Designing a minibinder for a DUF2267 domain-containing protein

Target, a DUF2267 domain-containing protein from Rubrobacteraceae: MNGERFVAEVKNLAEVDSNERAREAVRATLETLGERLAGNEPSNLAAQLPPEVAPFVEGEGGREAFAVEEFYGRVARKEGVDEEEAVKHARAVATVLQTAVTGGELGDVRSQLGKGYGELFGQPGSSA

Starting binder: SRRRELEARRAERERRMAGMSPDEQVEYVREVLFELMRRAFKSGNPNPSPDYWEEFQYLLKQLHRYQAAAERERRQ

All structures and outcomes here are a model's predictions, untested by experiment.

1. Problem: The binder's His64 hydrogen-bonds to the backbone of target Gln98 and Val101 and rests against Thr102 and Gly103. Binder Leu60 lies against target Gln98, which Gln57 grazes. What do Gln57→Tyr, Leu60→Ser and His64→Leu do together? Solution: Computed binding goes down sharply, and the starting binder remains the working design. The model cannot place the variant reliably. Leucine cannot make histidine's side-chain hydrogen bonds and serine offers little packing surface, so both are plausible causes, though neither is isolated.

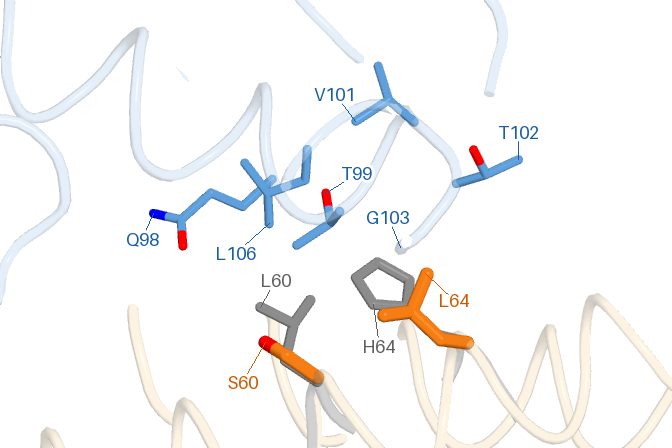
His64→Leu and Leu60→Ser, overlaid on the earlier pose near target Gln98, Val101 and Thr102, with old side chains gray, new ones orange and target residues blue. Only one of the repeated predictions is pictured each time, with dashes for its possible hydrogen bonds; the text follows the consensus of the predictions, so the two can differ.

2. Problem: Pro48, in the binder's loop, brushes target Pro124. How does Pro48→Phe fare? Solution: The replacement is computed to be favorable and is kept. Phe48 lies against target Arg91 and Gly122, suggesting that the larger ring reaches surface that proline cannot.

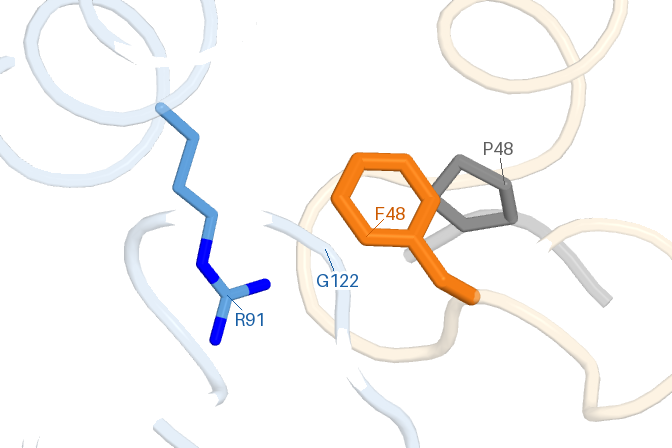
Pro48→Phe beside target Arg91 and Gly122.

3. Problem: Leu33, in the binder's second helix, only just reaches target Thr99. What follows from Leu33→Ala? Solution: The variant is less likely to bind, by the model, and is dropped. Ala33 has no lasting target contact, and nearby contacts shift, with binder Met37 leaving target Val96. Leucine may help position its neighbors in this particular design.

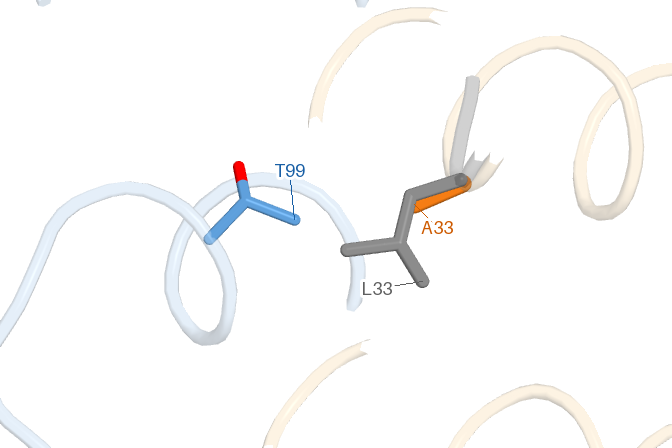
Leu33→Ala near target Thr99.

4. Problem: Binder Phe34 contacts target Met1 and Glu9, binder Gln67 skims target Thr99, and binder Asp51 has no regular target partner. What comes of Phe34→Leu, Asp51→Glu and Gln67→Met? Solution: Computed binding goes up, and all three enter the working design. Leu34 retains target Glu9, Glu51 stays out of contact, and Met67 settles against target Val101. That nonpolar pairing may help, but its share cannot be separated.

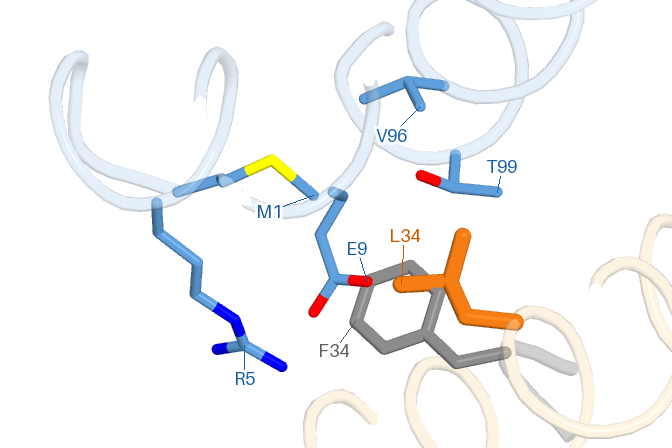
Phe34→Leu with target Met1, Arg5, Glu9 and Thr99.

5. Problem: Asn45 in the binder's loop lightly touches target Arg91. What is the effect of Asn45→Val? Solution: It is computed to be unfavorable, so asparagine stays. Val45 nevertheless presses against target Lys88 and Arg91, and its backbone hydrogen-bonds to Arg91. These added contacts do not explain the decline.

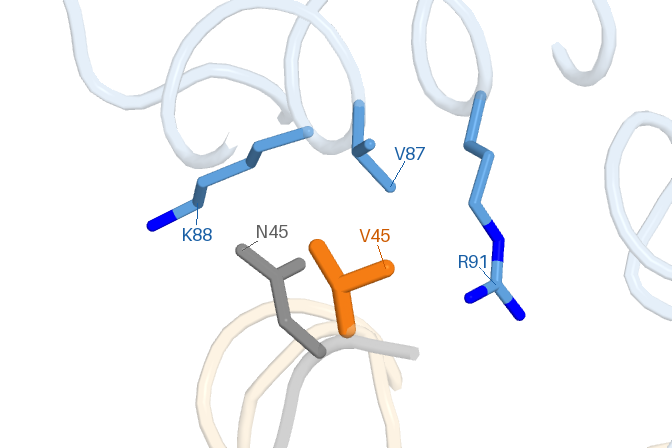
Asn45→Val beside target Val87, Lys88 and Arg91.

6. Problem: Binder Leu34 and Met67 meet target Glu9 and Val101 respectively, while binder Asn47 grazes target Arg91, Glu119 and the loop around Pro124. How do Leu34→Phe, Asn47→Gly and Met67→Gln compare? Solution: Computed binding is about level, and none is adopted. Phe34 adds target Met1, Arg5 and Thr99, Gly47 loses touch, and Gln67 makes only faint contacts. Gains may offset losses, and the result cautions against calling Leu34 or Met67 essential.

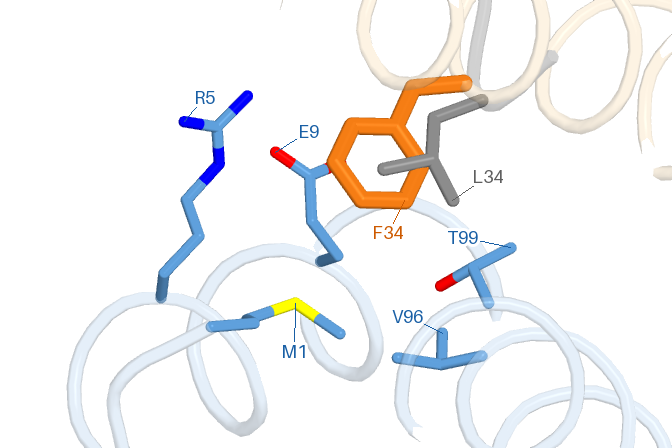
Leu34→Phe with target Met1, Arg5, Glu9 and Thr99.

7. Problem: Binder Phe41 sits against target Leu13, Arg91 and Ala92. In the binder's loop, Phe48 meets target Gly122 and Asn47 has its glancing contacts. What happens with Phe41→Leu, Asn47→Ile and Phe48→Val? Solution: The model makes this variant less likely to bind, and it is set aside. All three new side chains touch the target only lightly. The smaller replacements for the two rings probably lack the reach to pack well.

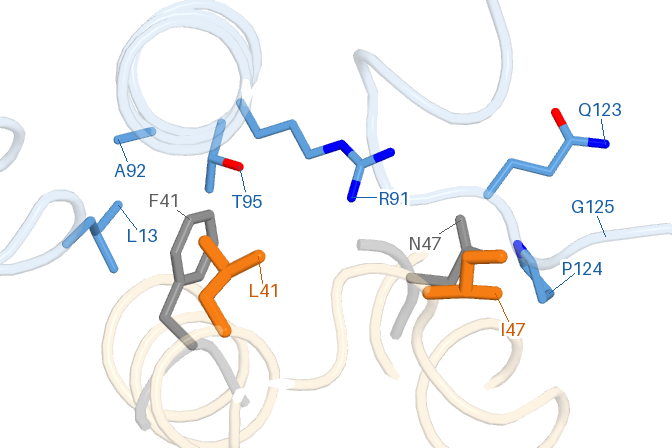
Phe41→Leu and Asn47→Ile near target Leu13, Arg91, Ala92 and Pro124.

8. Problem: Binder Phe41 occupies that same patch, binder Lys42 brushes target Glu15, and binder Pro46 leans on target Arg91. What do Phe41→Glu, Lys42→Arg and Pro46→Ala bring? Solution: The set is computed to be unfavorable and is not kept. Glu41 merely skirts target Leu13, Glu15 and Lys88, Arg42 still brushes Glu15, and the Ala46 backbone hydrogen-bonds to Arg91. A likely cost is putting a charge where a ring covered largely nonpolar surface.

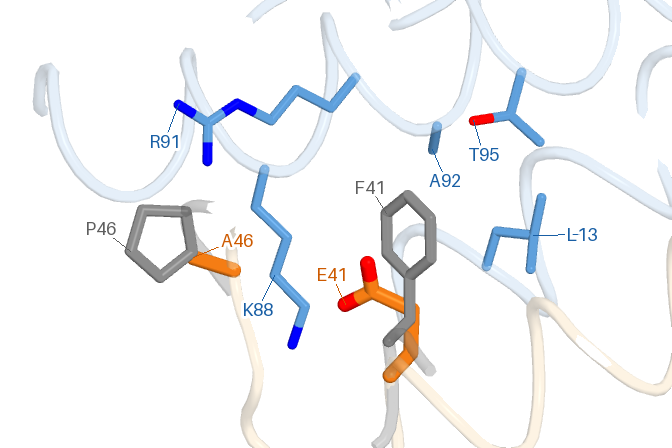
Phe41→Glu and Pro46→Ala near target Leu13, Lys88, Arg91 and Ala92.

9. Problem: Binder Met37, Phe48 and Leu60 rest on target Thr95, Gly122 and Gln98 respectively. How does the design respond to Met37→Trp, Phe48→Trp and Leu60→Tyr? Solution: Computed binding goes down steeply, so the working design stands. Trp37 adds target Gly122, Trp48 moves to target Pro124, and Tyr60 adds target Leu106. However, target Gln98 loses both its packing with binder Phe56 and its hydrogen bond from binder His64. The combined bulk may push the third helix out of position.

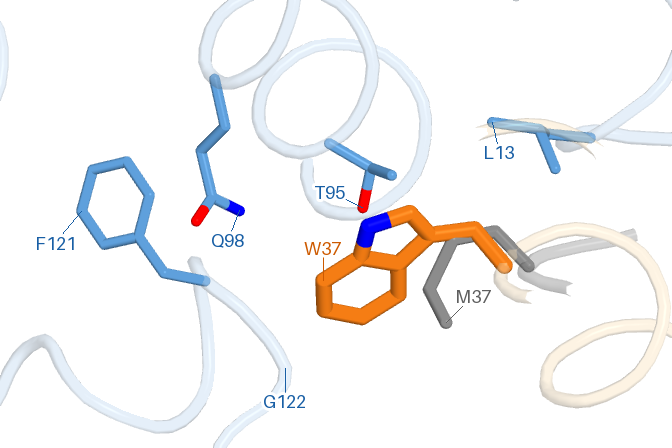
Met37→Trp among target Leu13, Thr95, Gln98 and Gly122.

10. Problem: Binder Asn45 grazes target Arg91, binder Pro46 lies against it, and binder Pro50 skims target Pro124. What results from Asn45→Phe, Pro46→Tyr and Pro50→Ile? Solution: The set is computed to be roughly neutral and is left out. Phe45 meets target Lys88, while Tyr46 meets target Val87 and hydrogen-bonds to the Glu84 backbone. Both bond through their own backbones to target Arg91, and Ile50 still skims Pro124. The extra contacts bring no evident gain.

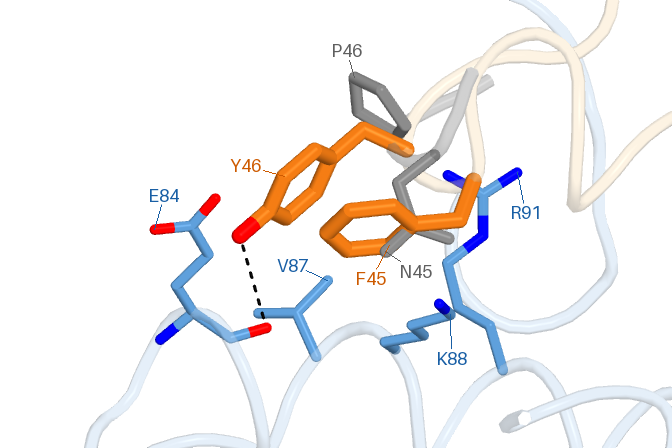
Asn45→Phe and Pro46→Tyr with target Glu84, Val87, Lys88 and Arg91.

11. Problem: Binder Glu31 forms a salt bridge with target Arg5. Binder Trp53 covers target Gly122, Gln123 and Pro124, the last of which binder Ser49 brushes. What about Glu31→Asp, Ser49→Val and Trp53→Gln? Solution: The variant is about as likely to bind, by the model, and is not adopted. Asp31 preserves the salt bridge, Val49 loses contact, and Gln53 hydrogen-bonds to the target's Gly122 backbone. That bond may compensate for the lost ring.

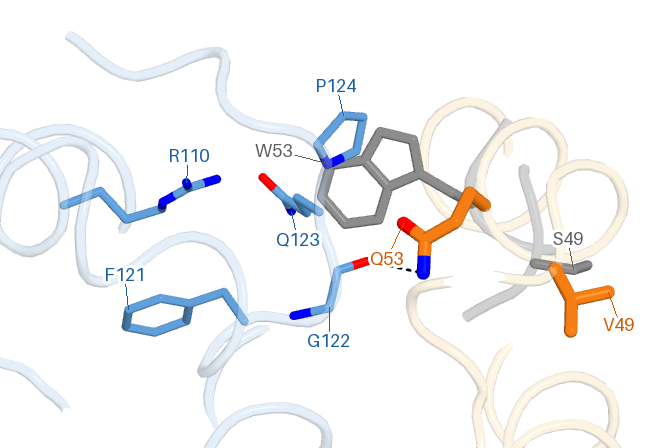
Trp53→Gln and Ser49→Val near target Gly122, Gln123 and Pro124.

12. Problem: Binder Met37 contacts target Thr95, whereas binder Glu5 and Val32 have no stable target contact. Where do Glu5→Arg, Val32→Ala and Met37→Ala lead? Solution: Computed binding goes up, and all three are carried forward. Only Ala37 engages the target, at Leu13. The backbone of binder Phe41 now hydrogen-bonds to target Lys88, and binder Asn45 meets target Val87 and bonds to the Glu84 backbone. A smaller residue at 37 may let this region settle closer, though the other replacements could contribute.

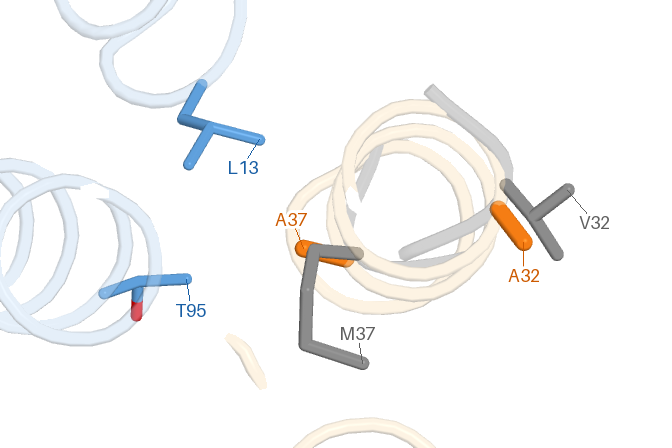
Met37→Ala and Val32→Ala with target Leu13 and Thr95.

13. Problem: Binder Leu33 now rests on target Thr99, while binder Leu6 and Arg9 lie outside the interface. How do Leu6→Phe, Arg9→Glu and Leu33→Ala fare? Solution: Computed binding hardly moves, and the working design is unchanged. Ala33 only grazes Thr99, but binder Leu34 picks up target Val96 and Thr99. The contrast with step 3 suggests that the cost of alanine depends on the surrounding sequence.

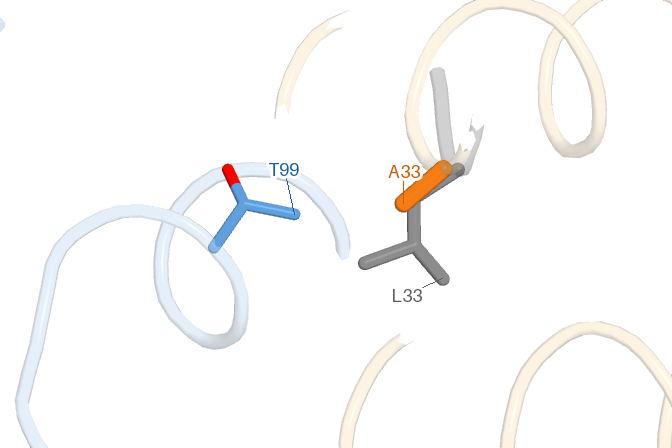
Leu33→Ala beside target Thr99.

14. Problem: Binder Arg38 forms a salt bridge with target Glu9 and touches Leu13. Binder Phe41 spans target Leu13, Lys88, Arg91, Ala92 and Thr95, and binder Phe56 covers target Thr95 and Gln98. What do Arg38→Tyr, Phe41→Leu and Phe56→Val do? Solution: They are computed to be unfavorable together and are discarded. Tyr38 meets target Asn12 and Leu13, Leu41 retains only Leu13, and Val56 scarcely reaches Gln98. Binder Asn45 also loses hydrogen bonds. The missing salt bridge and thinner packing are both plausible causes.

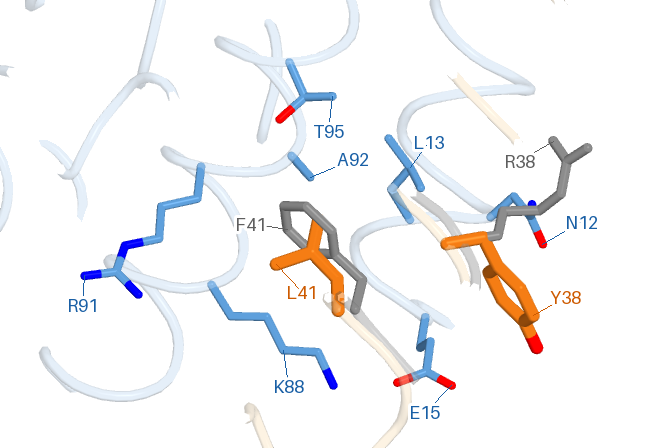
Phe41→Leu and Arg38→Tyr among target Asn12, Leu13, Lys88 and Thr95.

15. Problem: Glu7, in the binder's first helix, makes no sustained target contact. What does Glu7→Leu change? Solution: Computed binding stays about the same, and glutamate is retained. Leu7 also finds no partner, which probably explains the indifference.

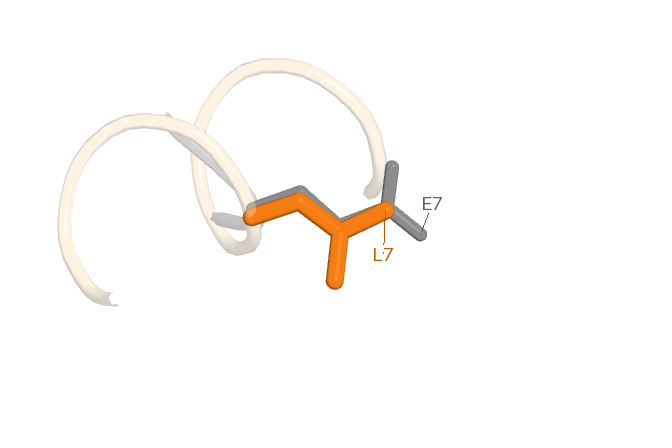
Glu7→Leu, with no target residue near enough to draw.

16. Problem: Binder Leu6, Arg39 and Arg65, one in each helix, have no consistent target partners. What follows from Leu6→Phe, Arg39→Glu and Arg65→Ala? Solution: By the model, binding is about equally likely, and none is kept. The new residues stay off the interface, and the contact shifts around the binder's loop appear to have little net effect.

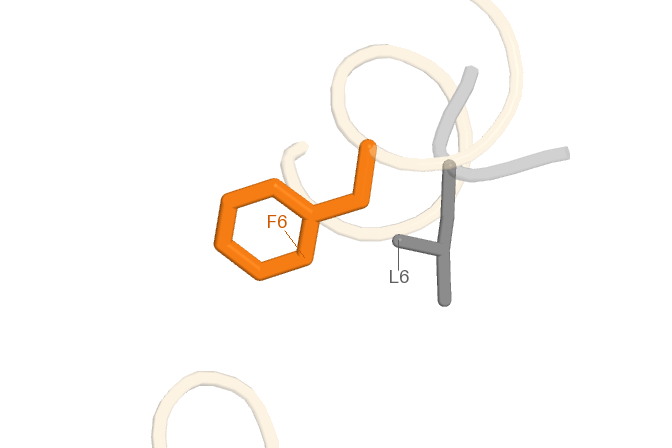
Leu6→Phe, with no target residue within drawing range.

17. Problem: Pro22, in the binder's second helix, holds no regular contact with the target. How does Pro22→Thr compare? Solution: It is computed to be essentially neutral, so proline stays. Thr22 does not engage the target either, and the helix seems to accept both.

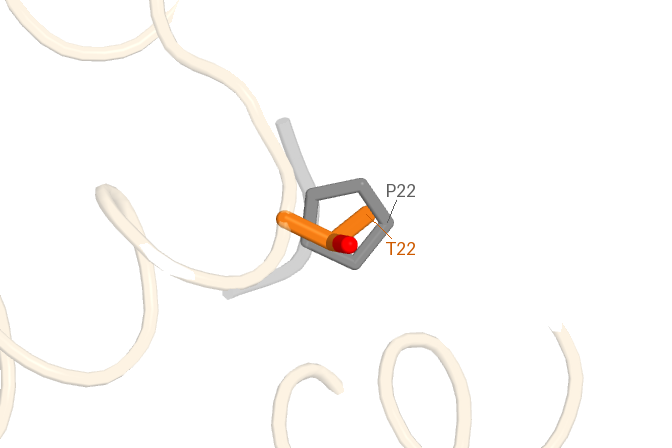
Pro22→Thr, with no target residue close enough to show.

The best design carries Glu5→Arg, Val32→Ala, Phe34→Leu, Met37→Ala, Pro48→Phe, Asp51→Glu and Gln67→Met. By the model, it is far more likely to bind than the start, and its interface is predicted with confidence.

Final binder: SRRRRLEARRAERERRMAGMSPDEQVEYVREALLELARRAFKSGNPNFSPEYWEEFQYLLKQLHRYMAAAERERRQ

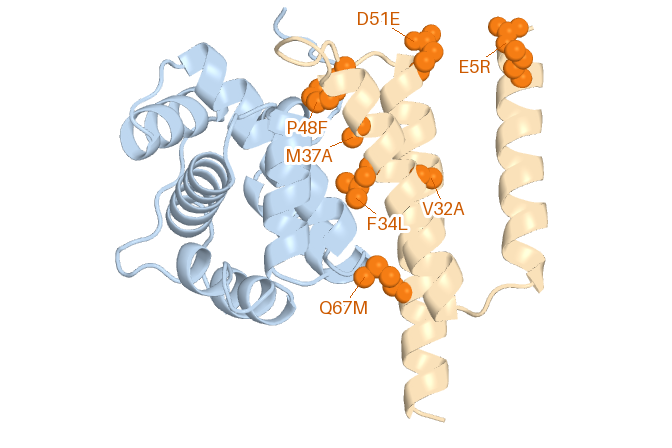
The final complex, with the target pale blue, the binder pale orange and side chains that differ from the start as orange spheres.

For this target, the predictions favor phenylalanine at binder position 41, against target Leu13 and the helix around Ala92, and at 48, against target Arg91 and Gly122. Only Phe48 has its benefit isolated. They also favor keeping binder Arg38 opposite target Glu9, binder Phe56 and Leu60 against target Gln98, and binder His64 bonded to the target backbone, with a small residue at 37, although this evidence comes from grouped replacements. Binder positions 31, 34, 53 and 67 appear to tolerate the alternatives tried.

The predictions disfavor sets that shrink or charge position 41, enlarge 37, 48 and 60 together, or remove Leu60 and His64. Valine at 45 also fares worse, and alanine at 33 can be costly depending on context. Extra contacts alone do not ensure better computed binding.